The starting design is a nanobody that sits against a type II toxin-antitoxin system RelE/ParE family toxin from Pseudomonadota. Its CDR1 and CDR2 loops face a helix rich in charged residues, while CDR3 reaches a neighbouring hydrophobic patch. Every structure and outcome here is a computed prediction, not a measurement.

Target sequence: MTLEPVSGAAKRAFDKLPKDAKEDFAKALQDVMNGRTPSMDFNPLNDLGKGIKGVIELKINGSPAYRTVYVAKFNNKVYLLHAFTKTTNGVDKQAMSVVVKRYKEIPK

Starting nanobody: EVQLVESGGGVVQPGGSLRLSCVASRIGDNSFFIAWYRQTPGNQRDWLATISYKGNEYYADSVKGRFTVSRDNAKNTVYLQMNSLRPEDTALYYCRDLLFLYWGQGTLVTVSS

Backbone model:
């Protein structure tokens, strides 16, 4: 598989992360490109709406915490959907809205 | 706009070595990861190796121990050293920033007697 941001906006979101976070996420994304489970903490995101499946959130915990969101079920690619700094302890509704929007932008 | 140019491909005998180069026309804020891929006819591109801007090296199992990736930031260049080459390493080789949408033209490596 190859890795592709779904859009320039998705790429820019990832690029804003600190270099150490990007390093850790890139390692996990390389595992996914090889057909493996990511080598870091992750959550499947199952409640994003009808027809949205296979979305995974990679997690760096701490203060600050970071997230990178991908889906790897289309076009033999890992699609990067979003990346962000986690500022709350609960669901980040704005980030999930971005994920849903960008999922719909995947070429099918 | 970042442009990556691969070079160093050629014909080599089994057991031989080659070093490929990947020259970036621009590095920006040095935030990029450079990944090497290869492609055979009728197949998808396969990831081989990545080097981070910190110099950390990552390898696919298929090439671990035979291929070494390195970078020279002063020259905006990433290298892929390929040792103990086999006929199945015959492919078109590409370098790419891991998150860029663009592919270069590639450099052809042929392992044949």

Numbering runs sequentially along each chain, not by an antibody scheme, and all mutations are in the binder. Its Phe33 rests against target Lys22, Glu23 and Ala26, while its Ser52, Asn56 and Tyr58 hydrogen-bond to that same Glu23. Binder Leu99 meets the patch formed by target Leu3, Phe14 and Leu80. Each variant is built from, and compared with, the incumbent, the best design so far.

## Variant 1

Is it bad news for binding to mutate aspartate 29 to glutamate, serine 52 to isoleucine, tyrosine 53 to arginine and tyrosine 58 to tryptophan?

Prediction: No, the news is neutral, and the incumbent stays. Binder Arg53 gains a salt bridge with target Glu23 but sits near the like-charged target Lys19, and hydrogen bonds to Glu23 disappear. Gains and losses may cancel.

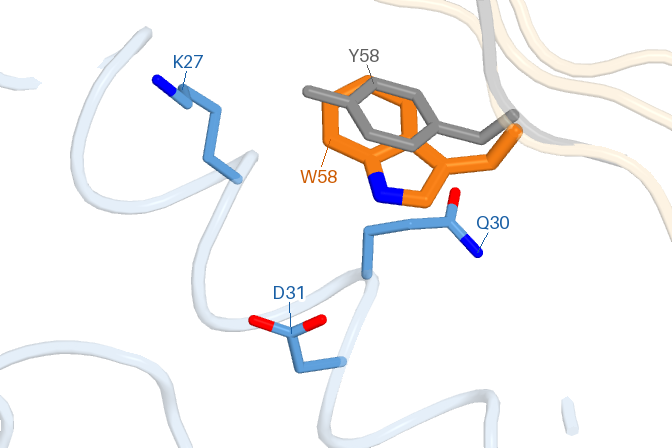
Tyrosine 58 (old side chain, gray) to tryptophan (new, orange), overlaid in the new pose beside target Lys27, Gln30 and Asp31 (blue). In every panel, a dashed line is a polar contact in that particular model; the text follows the consensus of the predictions, so the two can differ.

## Variant 2

What is the verdict on asparagine 56 to glutamate: tighter, looser or the same binding?

Prediction: About the same, so the mutation is not kept. A hydrogen bond to target Glu23 gives way to a salt bridge with target Lys27, and binder Ser52 also releases Glu23, apparently an even trade.

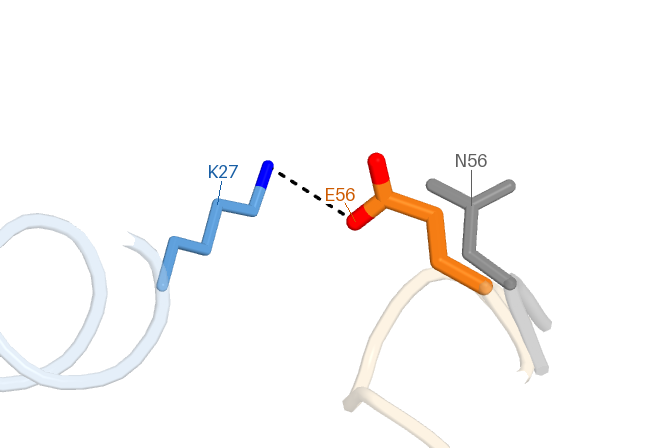
Asparagine 56 to glutamate, overlaid beside target Lys27.

## Variant 3

Is binding preserved after mutating threonine 50 to aspartate?

Prediction: No, it is reduced. The threonine lies against target Gln30, whereas the variant cannot be placed reliably. A charge may be poorly tolerated where threonine offers a methyl and a neutral hydroxyl.

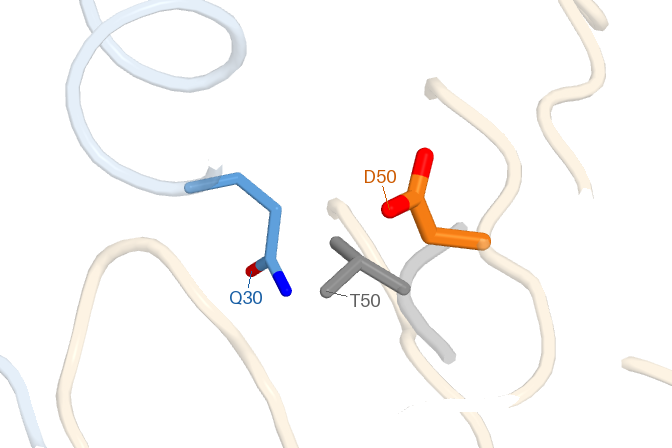
Threonine 50 to aspartate, with target Gln30.

## Variant 4

Does tyrosine 58 to threonine spell trouble for binding?

Prediction: Yes, binding suffers. Threonine hydrogen-bonds to target Gln30 but gives up the tyrosine's contacts with target Glu23 and Lys27. It is probably too short to span this stretch of helix.

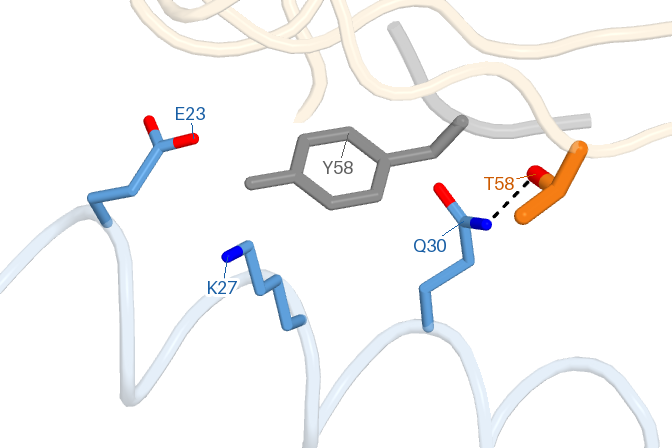
Tyrosine 58 to threonine, with target Glu23, Lys27 and Gln30.

## Variant 5

Does serine 31 to lysine leave binding tighter, looser or the same?

Prediction: Looser. The serine has no stable contact to lose, and the variant has no dependable pose, so contacts do not explain the result.

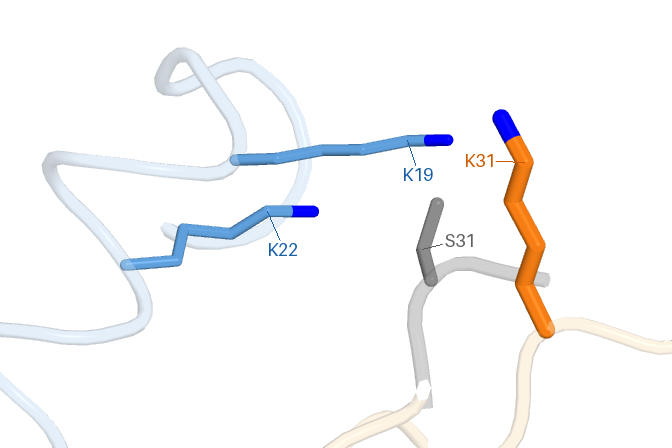
Serine 31 to lysine, laid onto the earlier pose near target Lys19 and Lys22.

## Variant 6

Does binding hold up with phenylalanine 33 to leucine, threonine 50 to valine, tyrosine 53 to asparagine and leucine 99 to asparagine?

Prediction: No, it falls sharply, and the pose is uncertain. Rings that rest on the target helix are removed, and a polar amide replaces leucine at the hydrophobic patch. Either could hurt, but no mutation is isolated.

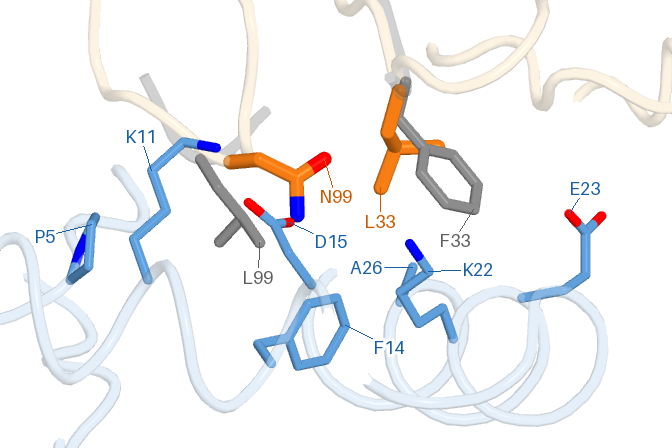
Leucine 99 to asparagine and phenylalanine 33 to leucine, laid onto the earlier pose near target Phe14, Glu23 and Ala26.

## Variant 7

Is it bad news to combine lysine 54 to arginine, leucine 98 to methionine, phenylalanine 100 to serine and leucine 101 to phenylalanine?

Prediction: No, good news: binding rises, and all four mutations enter the new incumbent. Where binder Leu101 meets only target Glu4 and Pro5, Phe101 nestles among target Leu3, Pro5, Lys11, Phe14 and Leu80. Binder Leu99 shifts from that patch to target Lys22, and binder Met98 keeps target Leu3 while adding Met33. Better hydrophobic coverage plausibly outweighs the lost salt bridge from binder position 54 to target Asp20, though the mutations share the credit.

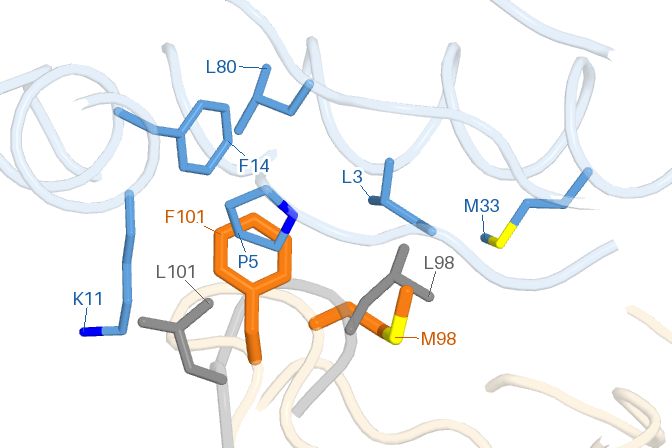
Leucine 101 to phenylalanine and leucine 98 to methionine, overlaid beside target Leu3, Pro5, Phe14, Met33 and Leu80.

## Variant 8

Tighter, looser or the same: what does leucine 99 to isoleucine do?

Prediction: Binding is about the same, and leucine stays. Isoleucine keeps target Lys22 and adds Glu23, but rearranging an aliphatic side chain of equal size seems to matter little.

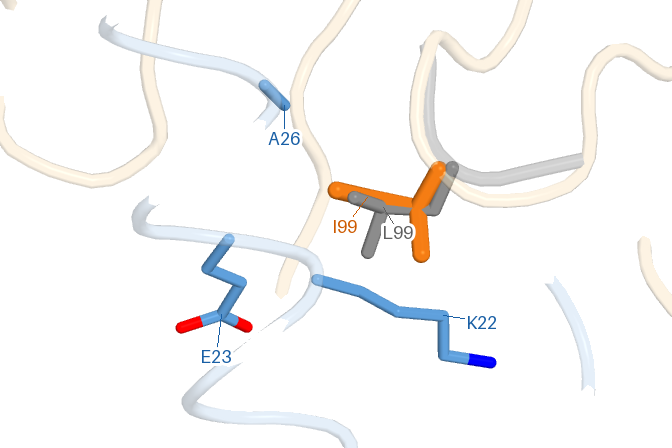
Leucine 99 to isoleucine, with target Lys22, Glu23 and Ala26.

## Variant 9

Is binding preserved with phenylalanine 33 to valine, tyrosine 58 to phenylalanine, leucine 99 to glutamine and tyrosine 102 to tryptophan?

Prediction: No, it is greatly reduced, and no trustworthy pose emerges. As in variant 6, binder position 33 shrinks while 99 turns polar. Both touch the target helix in the incumbent, so lost packing is a reasonable suspect.

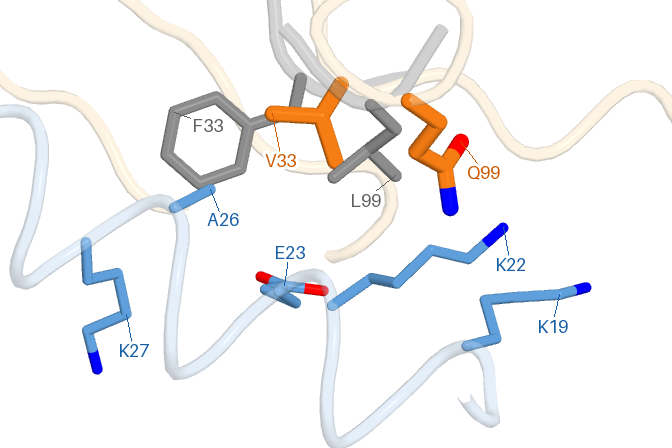
Leucine 99 to glutamine and phenylalanine 33 to valine, with target Lys22, Glu23, Ala26 and Lys27.

## Variant 10

Do serine 31 to arginine, tyrosine 58 to arginine, serine 100 to alanine and phenylalanine 101 to leucine harm binding?

Prediction: Yes, it weakens. The arginines form salt bridges with target Asp20 and Asp31, respectively, but of the ring's contacts, binder Leu101 retains only target Pro5. The new charge pairs apparently cannot replace that hydrophobic packing.

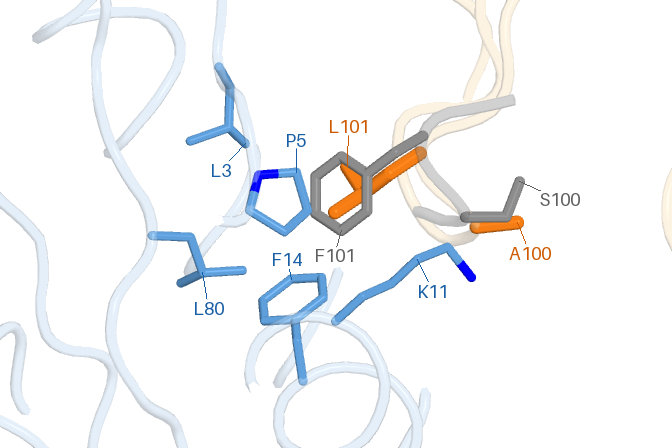
Phenylalanine 101 to leucine and serine 100 to alanine, with target Leu3, Pro5, Lys11, Phe14 and Leu80.

## Variant 11

What is the verdict on aspartate 29 to asparagine, serine 31 to tyrosine, phenylalanine 33 to isoleucine and serine 52 to aspartate?

Prediction: Much looser. Binder Asn29 lacks aspartate's salt bridge with target Lys19, and binder Ile33 only grazes target Glu23 and Ala26, where phenylalanine sits snugly. Both losses may contribute.

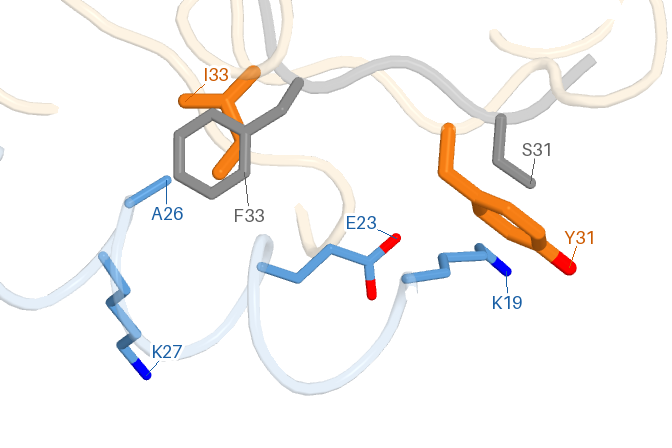
Phenylalanine 33 to isoleucine and serine 31 to tyrosine, with target Lys19, Glu23, Ala26 and Lys27.

## Variant 12

Does binding hold up with leucine 99 to phenylalanine?

Prediction: It is preserved and greatly improved, making this the incumbent. The ring lies against target Glu23 as well as Lys22. Elsewhere, binder Arg26 gains a salt bridge with target Asp15, despite nearing the like-charged Lys22, and binder Tyr53 gains a backbone hydrogen bond to target Glu23. Isoleucine at position 99 reaches the same residues without benefit, so the broader, flatter ring may fit their side-chain carbons better or help seat the neighbouring loops.

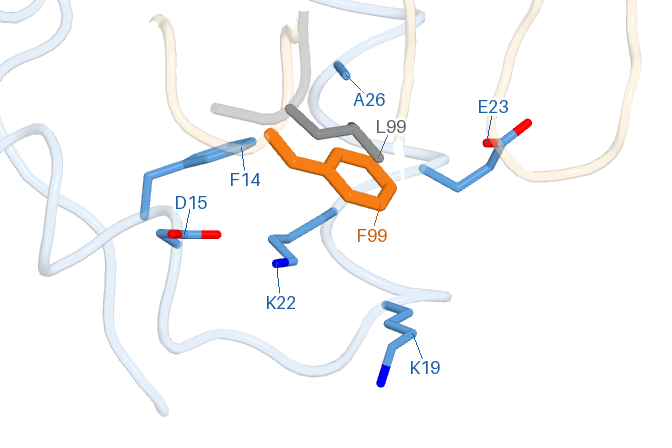
Leucine 99 to phenylalanine, with target Phe14, Asp15, Lys22 and Glu23.

## Variant 13

Is it bad news to mutate serine 52 to phenylalanine, asparagine 56 to aspartate, serine 100 to asparagine and tyrosine 102 to glycine?

Prediction: Yes, binding suffers. Binder Phe52 gains contacts along the helix, but the pose shifts and salt bridges to target Asp15 and Lys19 break. Binder Asp56 pairs with target Lys27 yet approaches the negative Glu23, and glycine gives up tyrosine's contact with target Lys11. The disruption seems to outweigh the gains.

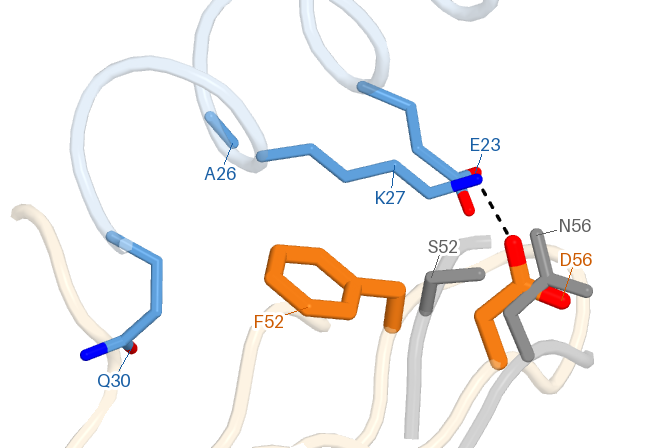
Serine 52 to phenylalanine and asparagine 56 to aspartate, with target Glu23, Ala26, Lys27 and Gln30.

## Variant 14

Is binding tighter, looser or the same with arginine 54 to lysine, tyrosine 58 to histidine, methionine 98 to glutamine and serine 100 to isoleucine?

Prediction: Far looser. In this incumbent, Arg54 engages target Asp20, Glu23 and Asp24, while lysine keeps only Asp20. Polar binder Gln98 merely brushes target Leu3. Losing arginine's broad charged group and methionine's hydrophobic contact may both be costly.

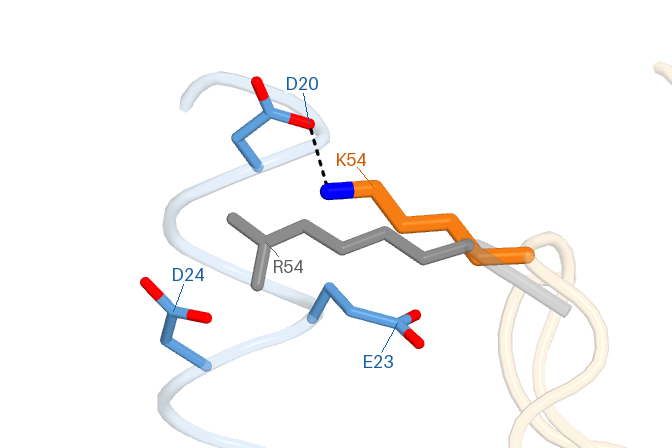
Arginine 54 to lysine, with target Asp20, Glu23 and Asp24.

## Variant 15

Is binding preserved with phenylalanine 33 to leucine, tyrosine 58 to phenylalanine, phenylalanine 101 to tyrosine and tyrosine 102 to histidine?

Prediction: No, it drops. The pose moves, and binder Tyr101 meets only target Glu4 and Pro5, perhaps because its hydroxyl suits the hydrophobic patch poorly. Binder positions 33 and 102 also lose contact, so the cause is uncertain.

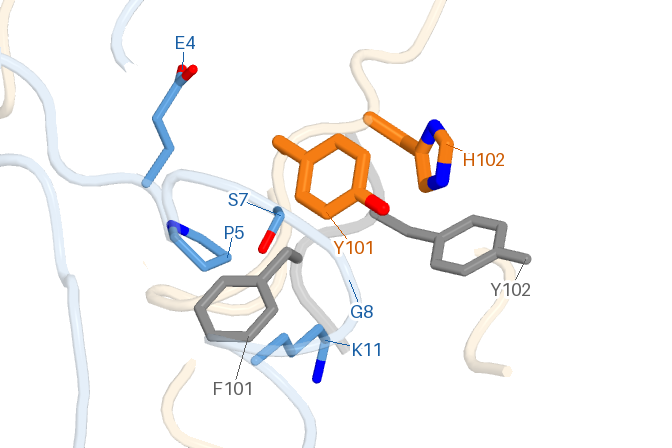
Phenylalanine 101 to tyrosine and tyrosine 102 to histidine, overlaid beside target Glu4, Pro5 and Lys11.

## Variant 16

Do arginine 26 to proline, serine 52 to asparagine, tyrosine 53 to valine and arginine 96 to leucine spell trouble?

Prediction: Yes, binding suffers badly. The arginines' salt bridges with target Asp15 and Glu4 vanish, along with hydrogen bonds to target Glu23 and the Leu3 backbone. Binder Leu96 finds target Met33, seemingly poor compensation for that polar network.

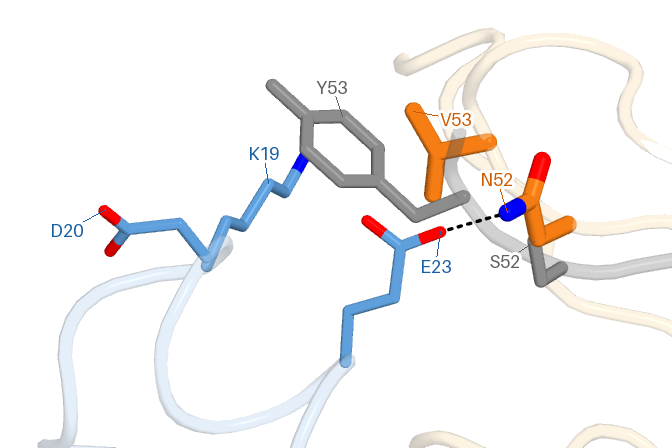
Tyrosine 53 to valine and serine 52 to asparagine, with target Lys19, Asp20 and Glu23.

## Variant 17

What is the verdict on phenylalanine 33 to leucine, serine 52 to aspartate, arginine 96 to aspartate and phenylalanine 101 to leucine?

Prediction: Looser. The pose shifts, and binder positions 96 and 101 lose their hold on the target. Binder Asp52 puts a negative charge beside target Glu23, probably bringing repulsion where serine makes a hydrogen bond.

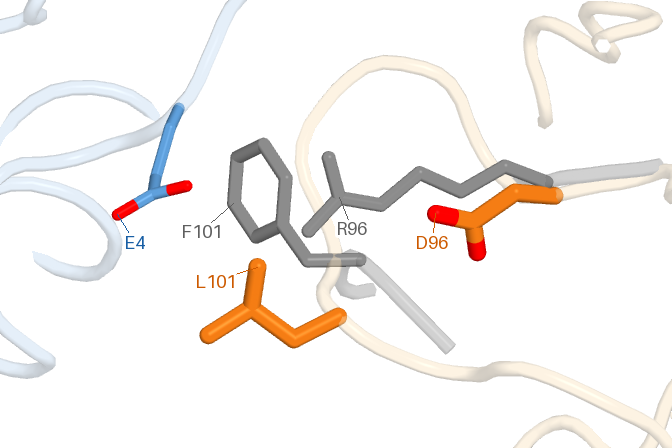
Phenylalanine 101 to leucine and arginine 96 to aspartate, overlaid beside target Glu4.

## What this target wants

The best design is variant 12, predicted to bind far better than the start. It carries lysine 54 to arginine, leucine 98 to methionine, leucine 99 to phenylalanine, phenylalanine 100 to serine and leucine 101 to phenylalanine, and its interface is modelled with confidence.

Final nanobody: EVQLVESGGGVVQPGGSLRLSCVASRIGDNSFFIAWYRQTPGNQRDWLATISYRGNEYYADSVKGRFTVSRDNAKNTVYLQMNSLRPEDTALYYCRDMFSFYWGQGTLVTVSS

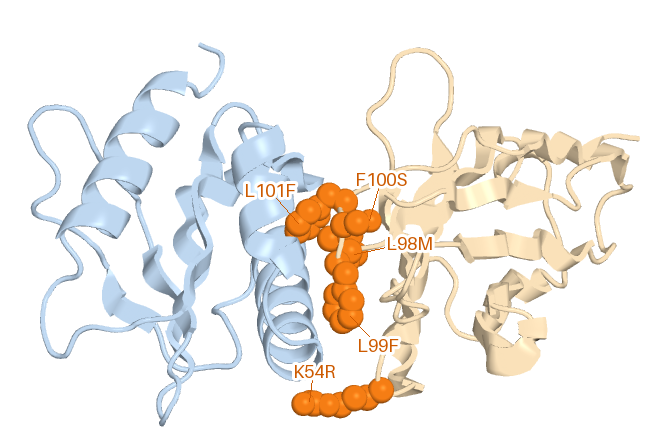
The final complex, with the target pale blue, the binder pale orange and side chains that differ from the start as orange spheres.

The predictions favor phenylalanines at binder positions 33 and 99 against the target helix, and at 101 among target Leu3, Pro5, Phe14 and Leu80, with a hydrophobic residue at binder position 98. Of these, only Phe99 is supported by a single mutation. Single mutations also favor keeping binder Thr50 over aspartate, Tyr58 over threonine and Ser31 over lysine.

Around this core, the combined variants suggest matching charges: binder Arg54 with target Asp20 and Asp24, binder Arg26 with target Asp15, binder Arg96 with target Glu4, and binder Asp29 with target Lys19. A small, neutral binder Ser52 suits target Glu23.

The predictions disfavor designs that shrink binder position 33 or 101, make 98 or 99 polar, or put aspartate at 52. New salt bridges appear to be a poor exchange for well-seated aromatic rings.